# Shaping a nanobody against a tRNA-specific adenosine deaminase

This site on the tRNA-specific adenosine deaminase of an Alphaproteobacteria bacterium asks a binder to cover aromatic and aliphatic side chains on helices while also satisfying the charges and exposed loop backbone around them. Our binder is a nanobody. All structures and binding effects here are computed, and none has been tested experimentally.

Target sequence: MFVKVKKYWSKRVEYNMNEYFMKLALDLAKKSFKQNEIPVGCVLVNDKNEIISCASNSMVKNHDPTSHAEIVAIRKACKKLKTTKLLNFSIYTTLEPCLMCESLIISVGIKKIYFGAFSDNVKIHKRKIKNYFSSNNNYEFFGGFKEKECSDLIINALEKKR

Starting nanobody: QVQLQESGGGLVQAGGSLRLSCAVSGSGYTINQTDWYRQAPGKQRELVASLIGDDITIYADSVKGRFTITRDNAKNTVYLQMNSLKPEDTAVYYCHAVAGRKSDRTRAYPYWGQGTQVTVSS

Backbone model:
Amino acid sequence: MFVKVKKYWSKRVEYNMNEYFMKLALDLAKKSFKQNEIPVGCVLVNDKNEIISCASNSMVKNHDPTSHAEIVAIRKACKKLKTTKLLNFSIYTTLEPCLMCESLIISVGIKKIYFGAFSDNVKIHKRKIKNYFSSNNNYEFFGGFKEKECSDLIINALEKKR
Amino acid sequence: QVQLQESGGGLVQAGGSLRLSCAVSGSGYTINQTDWYRQAPGKQRELVASLIGDDITIYADSVKGRFTITRDNAKNTVYLQMNSLKPEDTAVYYCHAVAGRKSDRTRAYPYWGQGTQVTVSS
Repeated sequence: MFVKVKKYWSKRVEYNMNEYFMKLALDLAKKSFKQNEIPVGCVLVNDKNEIISCASNSMVKNHDPTSHAEIVAIRKACKKLKTTKLLNFSIYTTLEPCLMCESLIISVGIKKIYFGAFSDNVKIHKRKIKNYFSSNNNYEFFGGFKEKECSDLIINALEKKR
Repeated sequence: QVQLQESGGGLVQAGGSLRLSCAVSGSGYTINQTDWYRQAPGKQRELVASLIGDDITIYADSVKGRFTITRDNAKNTVYLQMNSLKPEDTAVYYCHAVAGRKSDRTRAYPYWGQGTQVTVSS
């Protein structure tokens, strides 16, 4: 017979909000992996914890080397809000931002950056220059959220393309 | 607190269509994700479809191309359109949401509806 649900589970399980948003970004990355993209997902959240935009890597689909998950998500949010600034926003991405994405994040004023996989650990987009966020006290720049899952997905995608 | 109420279940012939509704009520919460899950007799509850934010959808492989999740913001209602139904789609379907309190930005909580039965006869 069917499972009877007499009570809601509202108070038995809770999520750390940062881990929750990174889980969502990871789900988007898994979707883009199935679409033959480098599997990166991104979620943009305002200061009320509302998701304003989500995106995944779409470089292959769009034939556009700038269509990284972070770029697409920021462009969608700016268009939706009719603005070029995203003050007090947080960005969640499954891979450490590259220099291009870092530059855009800075330009729109996002100061809370959370990421999963470190680029050095998955051997993608080497950085010769120290990350601006990690050398600036005005930024919350933290990696390693769901690091193993985020890293494994990218490594598997790179191995598949070999 | 957030409350979810499913409706629209029933008996339908194989190949038919059905639309489930999930009315979402409650105040003081931000809802970022709404999902449909299902549970067939003797099986574990499985994700069918997710709606993240206002436009990102994810579907289980078993329903992709046949099921569509949508939301009507004016009615605060989430829908699951189920087309080309098969006997293996028979299950109790649950609405699910993840929401945070506007007063507590560090925590998010899952909420479940009570379920609606869908039975697909051959």

Numbering is sequential along each chain and follows no antibody scheme. Every replacement is made in the binder, on the best design so far, which I call the baseline.

## Asp54→Leu

Asp54 in CDR2 forms a salt bridge with target Lys80. Relative to the baseline, leucine makes the predicted interaction weaker. It rests against Lys80 but cannot pair with its charge, which probably costs binding, and the pose shifts.

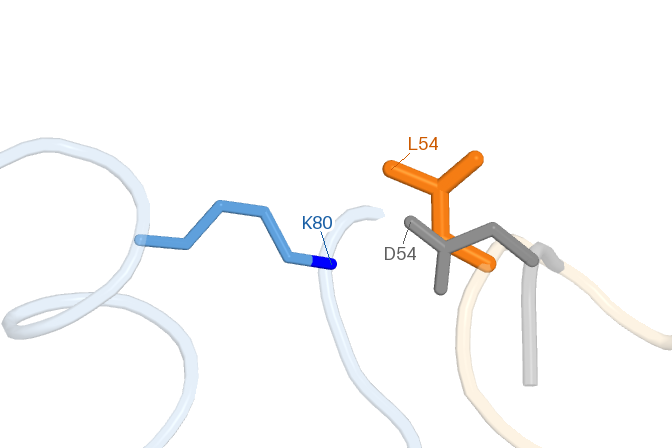
Asp54→Leu beside target Lys80, with the old side chain gray, the new one orange and target residues blue. Only one of the repeated predictions is pictured each time, with dashes for its possible hydrogen bonds; the text counts only contacts that most of the models share.

## Ile56→Leu

Ile56 in CDR2 lies against target Leu28 and Cys54. Were the binder to take leucine here, the expected result would be a loss of binding. Both contacts survive, but the pose moves and binder Thr57 loses its backbone hydrogen bond to target Lys31, perhaps because the branching changes.

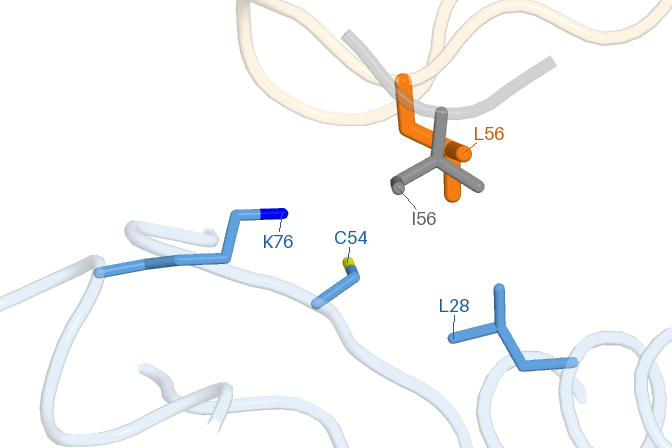
Ile56→Leu with target Leu28, Cys54 and Lys76.

## Val98→Thr

Val98 in CDR3 touches target Tyr15 and Tyr20. With threonine, computed binding comes out far weaker, and no reliable pose emerges. The two side chains have similar shapes, so I suspect the cost lies in burying a hydroxyl against the rings.

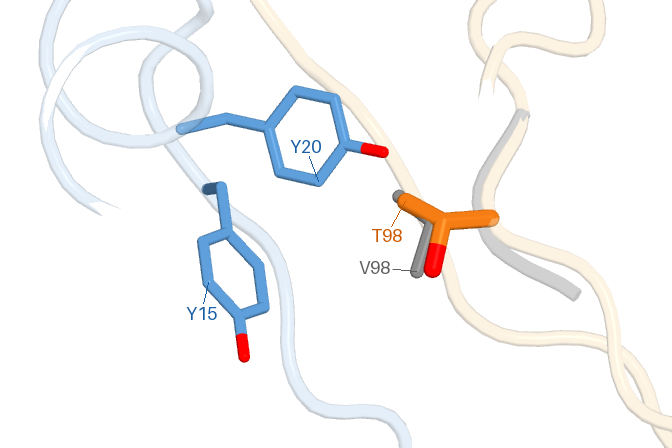
Val98→Thr with target Tyr15 and Tyr20.

## Ala108→Gly

Ala108 in CDR3 contacts target Tyr15 and Met17 and shares a backbone hydrogen bond with Tyr15. With glycine in place, predicted binding falls sharply. The binder cannot be placed with confidence, plausibly because the loop loses both packing and stiffness.

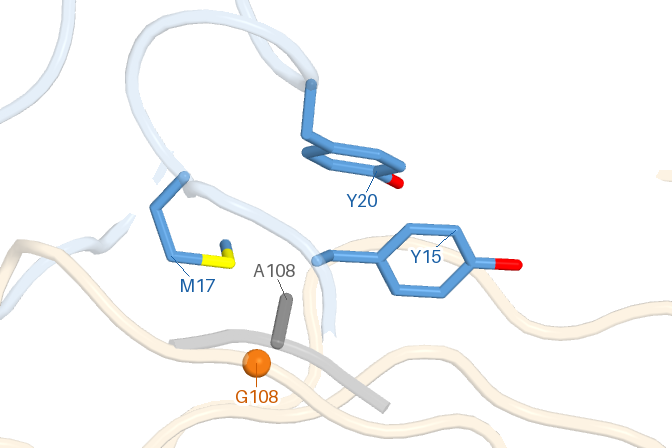
Ala108→Gly with target Tyr15, Met17 and Tyr20.

## Asn32→Gln

Asn32 in CDR1 hydrogen-bonds to the backbone of target Asn49 and Ile51, and touches Glu50 and Ile51. Should glutamine be adopted, the target is expected to be held about equally tightly. It keeps the Asn49 bond and trades the rest for target Met17, Tyr20 and Phe21, apparently an even exchange. The starting design remains the baseline.

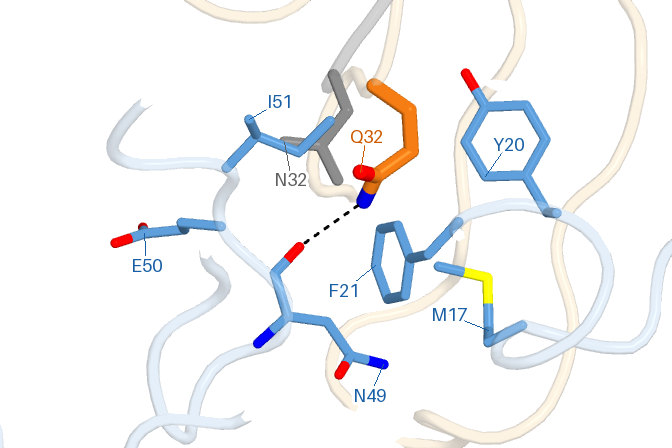
Asn32→Gln with target Met17, Tyr20, Phe21 and Asn49.

## Arg105→Pro

Arg105 in CDR3 hydrogen-bonds to the backbone of target Asp47 and lies against Asn49, to which its own backbone bonds. Swap in proline and the nanobody ends up a stronger predicted binder. Only the Asn49 bond remains, while binder Tyr109 gains contact with target Arg12. Proline may preorganize the loop, and it is carried forward.

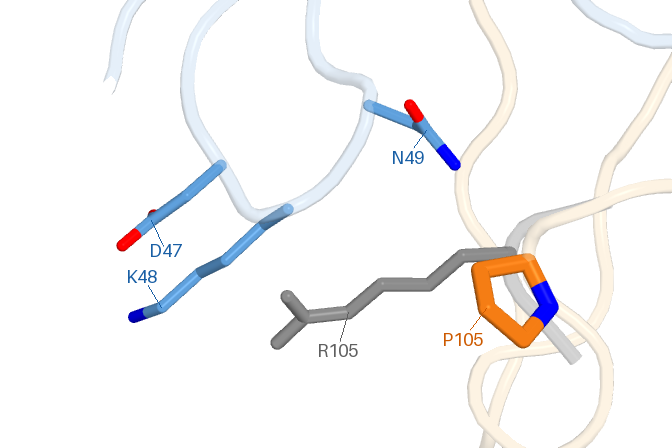
Arg105→Pro with target Asp47, Lys48 and Asn49.

## Gly100→His

Gly100 in CDR3 only grazes target Met17. Histidine makes the modeled interaction weaker than the baseline's. It reaches target Met17 and Asn49 and hydrogen-bonds to the Lys48 backbone, while binder Tyr109 leaves target Arg12. These contacts do not readily explain the loss.

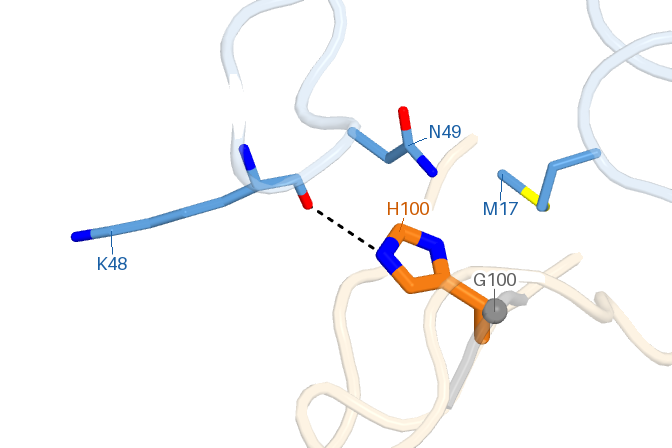
Gly100→His with target Met17, Lys48 and Asn49.

## Asn32→Trp

Asn32 still bonds to the backbone of target Asn49 and Ile51. Tryptophan here would bring a predicted loss of binding. It keeps the Asn49 bond and covers target Met17, Tyr20, Phe21 and Ile51, but binder Pro105, Ala108 and Pro110 all give up contacts. Its bulk probably unseats CDR3.

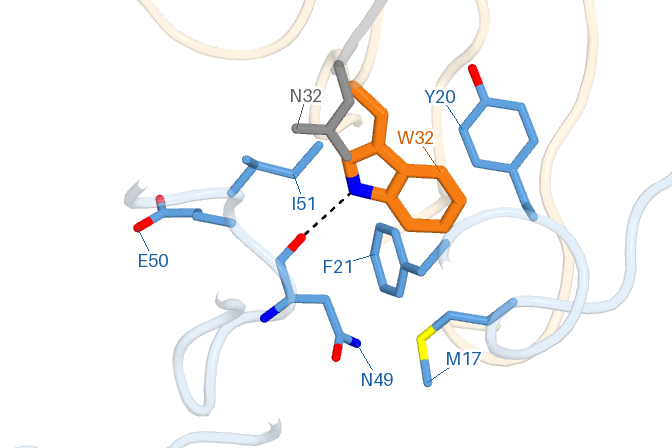
Asn32→Trp with target Met17, Tyr20, Phe21 and Ile51.

## Ile56→Tyr

Ile56 sits on target Leu28 and Cys54. With tyrosine, computed binding comes out stronger than the baseline's. It retains both, adds target Lys31 and Ala55, and hydrogen-bonds to target Ser56. That reach, which leucine lacks, likely explains the gain. Tyr56 joins the baseline.

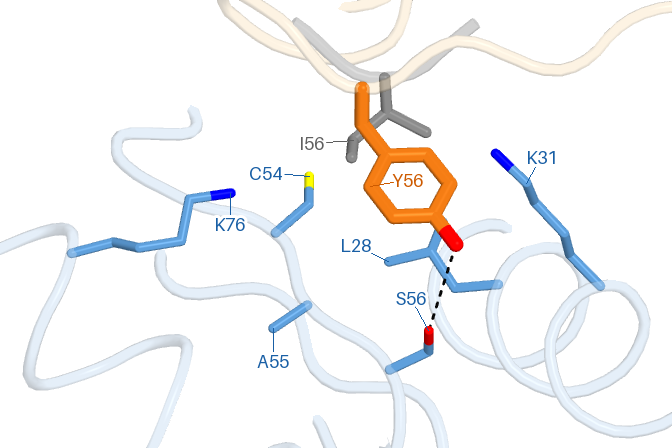
Ile56→Tyr with target Leu28, Lys31, Cys54, Ala55 and Ser56.

## Ala108→Pro

Ala108 now touches target Met17 and bonds to the Tyr15 backbone. With proline in place, predicted binding stays about level. The hydrogen bond and some neighboring contacts go, but the ring meets target Tyr15, Asn16, Met17 and Tyr20, seemingly compensating as glycine cannot. Alanine stays.

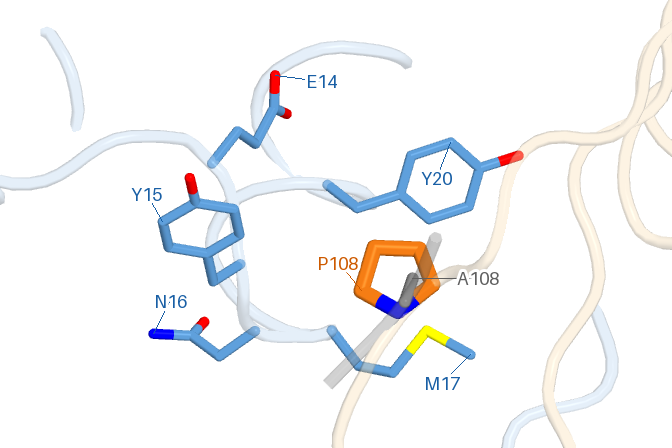
Ala108→Pro with target Tyr15, Asn16, Met17 and Tyr20.

## Tyr109→Ile

Tyr109 in CDR3 contacts target Arg12 and Glu14, hydrogen-bonding to the latter. Should isoleucine replace it, the modeled hold on the target is much the same. The packing persists without the bond, suggesting that the bond adds little. The baseline keeps tyrosine.

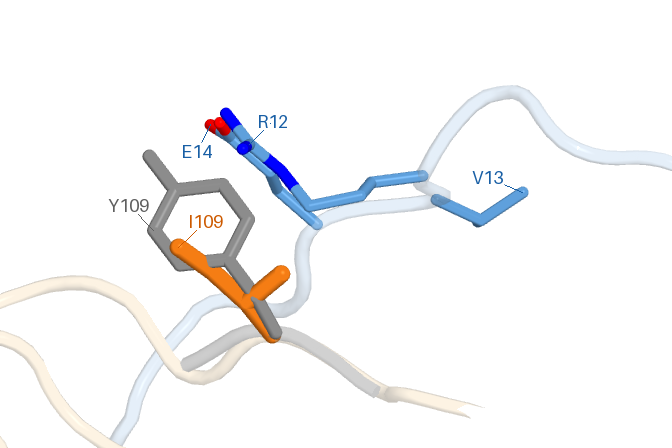
Tyr109→Ile with target Arg12, Val13 and Glu14.

## Asn32→Leu/Gln33→Thr/Tyr56→Thr

Asn32 bonds to target Asn49 and Ile51, and its CDR1 neighbor Gln33 bonds to target Tyr20 and touches Leu24. Tyr56 spans the target patch around Leu28 and Cys54. Swap in all three replacements and the design ends up a stronger predicted binder.

Leu32 abandons the backbone bonds for target Met17, Tyr20 and Phe21. Thr33 keeps glutamine's contacts and also packs against Tyr20, while Thr56 retains only target Cys54. Binder Ile52 gains target Ile51 and Cys54, and binder Asp55 switches its salt bridge from target Lys76 to Lys80. Better hydrophobic coverage may be responsible, but no single replacement can be credited. All three are carried forward.

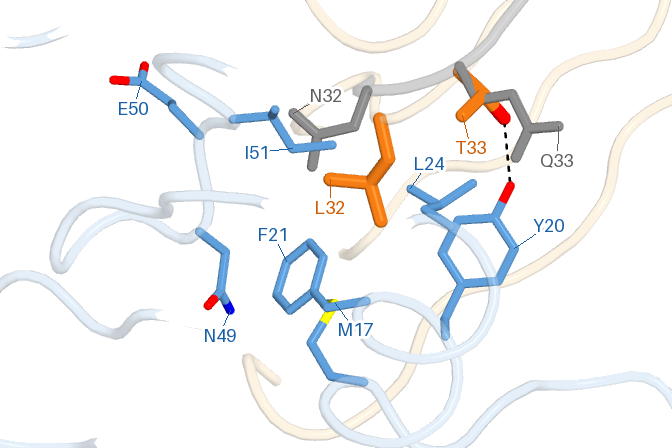
Asn32→Leu/Gln33→Thr with target Met17, Tyr20, Phe21 and Leu24.

## Thr106→Tyr

Thr106 in CDR3 pairs its backbone with that of target Met17. Tyrosine makes the computed interaction neither clearly stronger nor weaker. The bond persists, presumably indifferent to the side chain, and threonine stays.

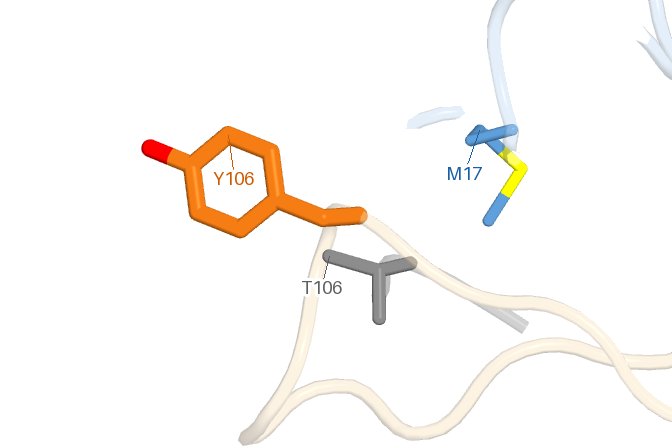
Thr106→Tyr beside target Met17.

## Thr56→Ser/Ile58→Arg/Thr106→Ile

Thr56 touches target Cys54, Ile58 in CDR2 rests on target Asp27 and Leu28, and Thr106 bonds to target Met17. Were the binder to take all three replacements, the prediction would be a large loss of binding.

Ser56 scarcely reaches the target, Arg58 trades packing for a salt bridge with Asp27, and Ile106 keeps the backbone bond. Among other shifts, binder Asp61 loses its salt bridge to target Lys34. I suspect the thinner CDR2 packing, though the effects cannot be separated.

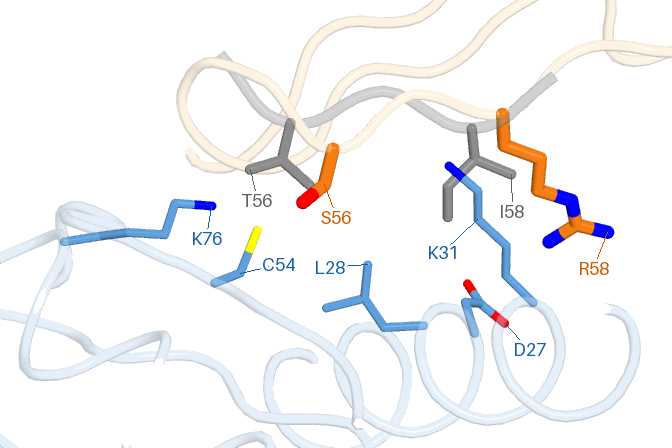
Thr56→Ser/Ile58→Arg with target Asp27, Leu28 and Cys54.

## Thr33→Val

Thr33 contacts target Tyr20 and Leu24 and hydrogen-bonds to Tyr20. With valine, predicted binding comes out about equal to the baseline's. It packs on both without the bond, so shape may matter more than the hydroxyl. Threonine is retained.

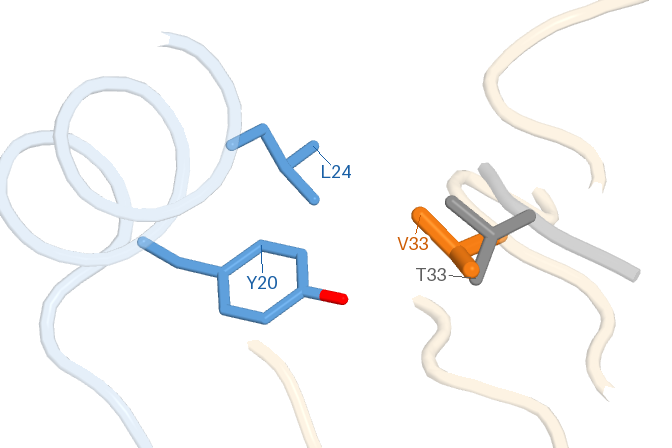
Thr33→Val with target Tyr20 and Leu24.

## Gly53→Glu

Gly53 in CDR2 just brushes target Ile51. With glutamate in place, modeled binding falls steeply. It contacts target Ile51 and Ser53 and forms a salt bridge with Lys80, while binder Asp55 moves to target Lys76. A third consecutive carboxylate may crowd the loop, or the turn may need glycine.

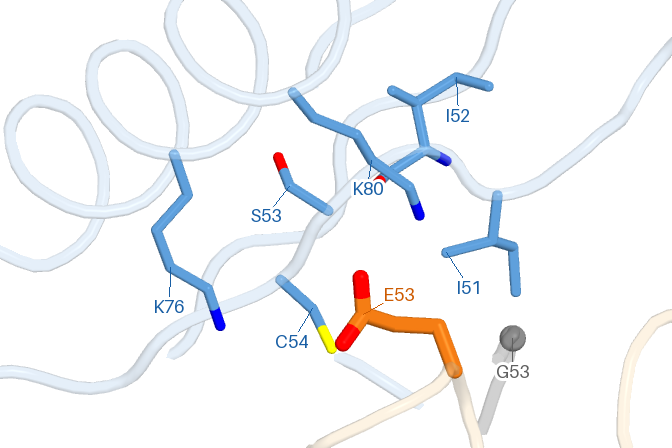
Gly53→Glu with target Ile51, Ser53, Lys76 and Lys80.

## Pro110→Trp

Pro110 in CDR3 sits against target Val13 and Tyr15. Should tryptophan be adopted, the target is predicted to be held far more weakly. The indole finds no stable contact, and binder Val98 loses target Tyr15. It is probably too large for the space.

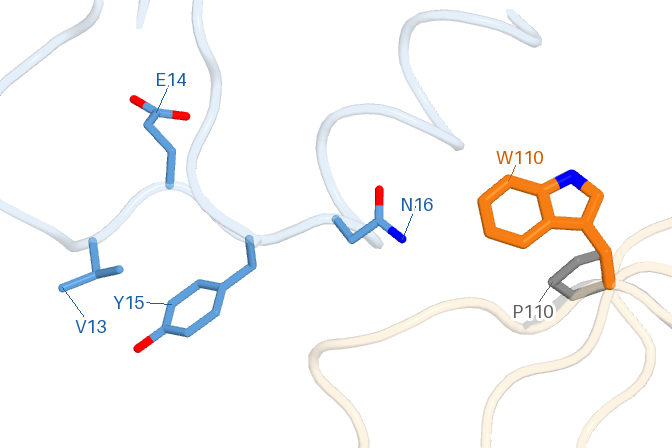
Pro110→Trp with target Val13, Glu14, Tyr15 and Asn16.

## Pro110→Leu

The same proline, against target Val13 and Tyr15, now becomes leucine, and the design ends up a weaker predicted binder. Leucine keeps both contacts and adds a backbone hydrogen bond with Val13, yet binder Val98 again loses Tyr15 and CDR2 sheds some packing. Proline's compact ring may seat its neighbors better.

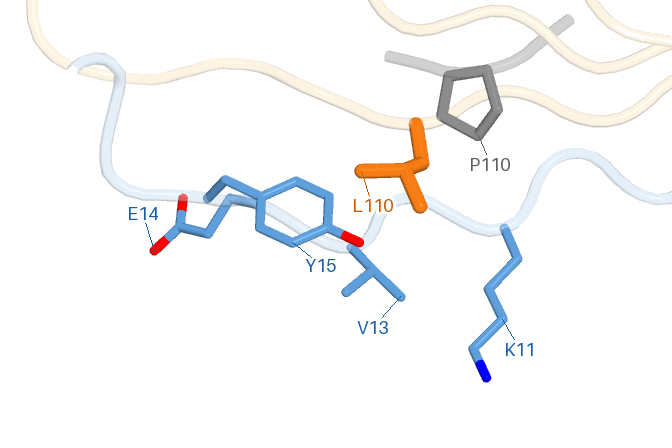
Pro110→Leu with target Lys11, Val13, Glu14 and Tyr15.

## Asn32→Leu/Gln33→Thr/Ile56→Thr/Arg105→Pro

The best design carries these four replacements. It is predicted to bind far better than the starting nanobody, and its interface is modeled with confidence.

Final sequence: QVQLQESGGGLVQAGGSLRLSCAVSGSGYTILTTDWYRQAPGKQRELVASLIGDDTTIYADSVKGRFTITRDNAKNTVYLQMNSLKPEDTAVYYCHAVAGRKSDPTRAYPYWGQGTQVTVSS

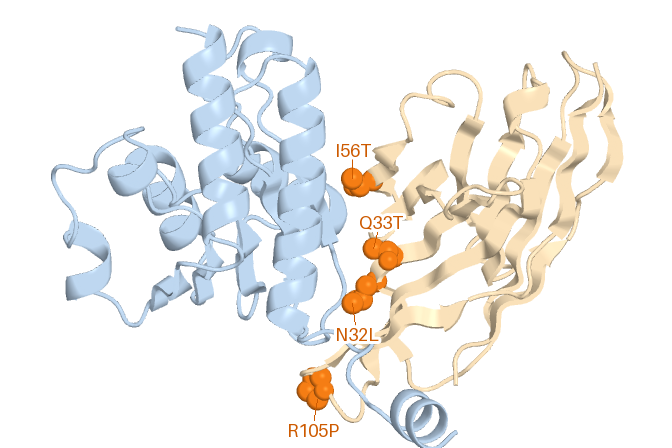
The final complex, with the target pale blue, the binder pale orange and side chains that differ from the start as orange spheres.

## What this target wants

The predictions favor compact, largely nonpolar side chains over target Tyr15, Met17, Tyr20, Phe21 and Leu24. In the binder, that means valine at 98, alanine or proline at 108, proline at 110 and threonine or valine at 33, with leucine at 32 supported only in combination. CDR3 also grips through its backbone, where proline is favored at 105, while 106 and 109 tolerate some change.

In CDR2, they favor Asp54 facing target Lys80, glycine at 53, and packing over target Leu28 and Cys54, which the best design supplies through Ile52, Thr56 and Ile58. At 56, tyrosine helps on its own, whereas threonine is seen only alongside other replacements.

They disfavor threonine at 98, glycine at 108, tryptophan at 32 or 110, leucine at 54, 56 or 110, glutamate at 53 and histidine at 100. Several of these add contacts and still lose predicted binding, so judge a replacement also by what happens to its neighbors.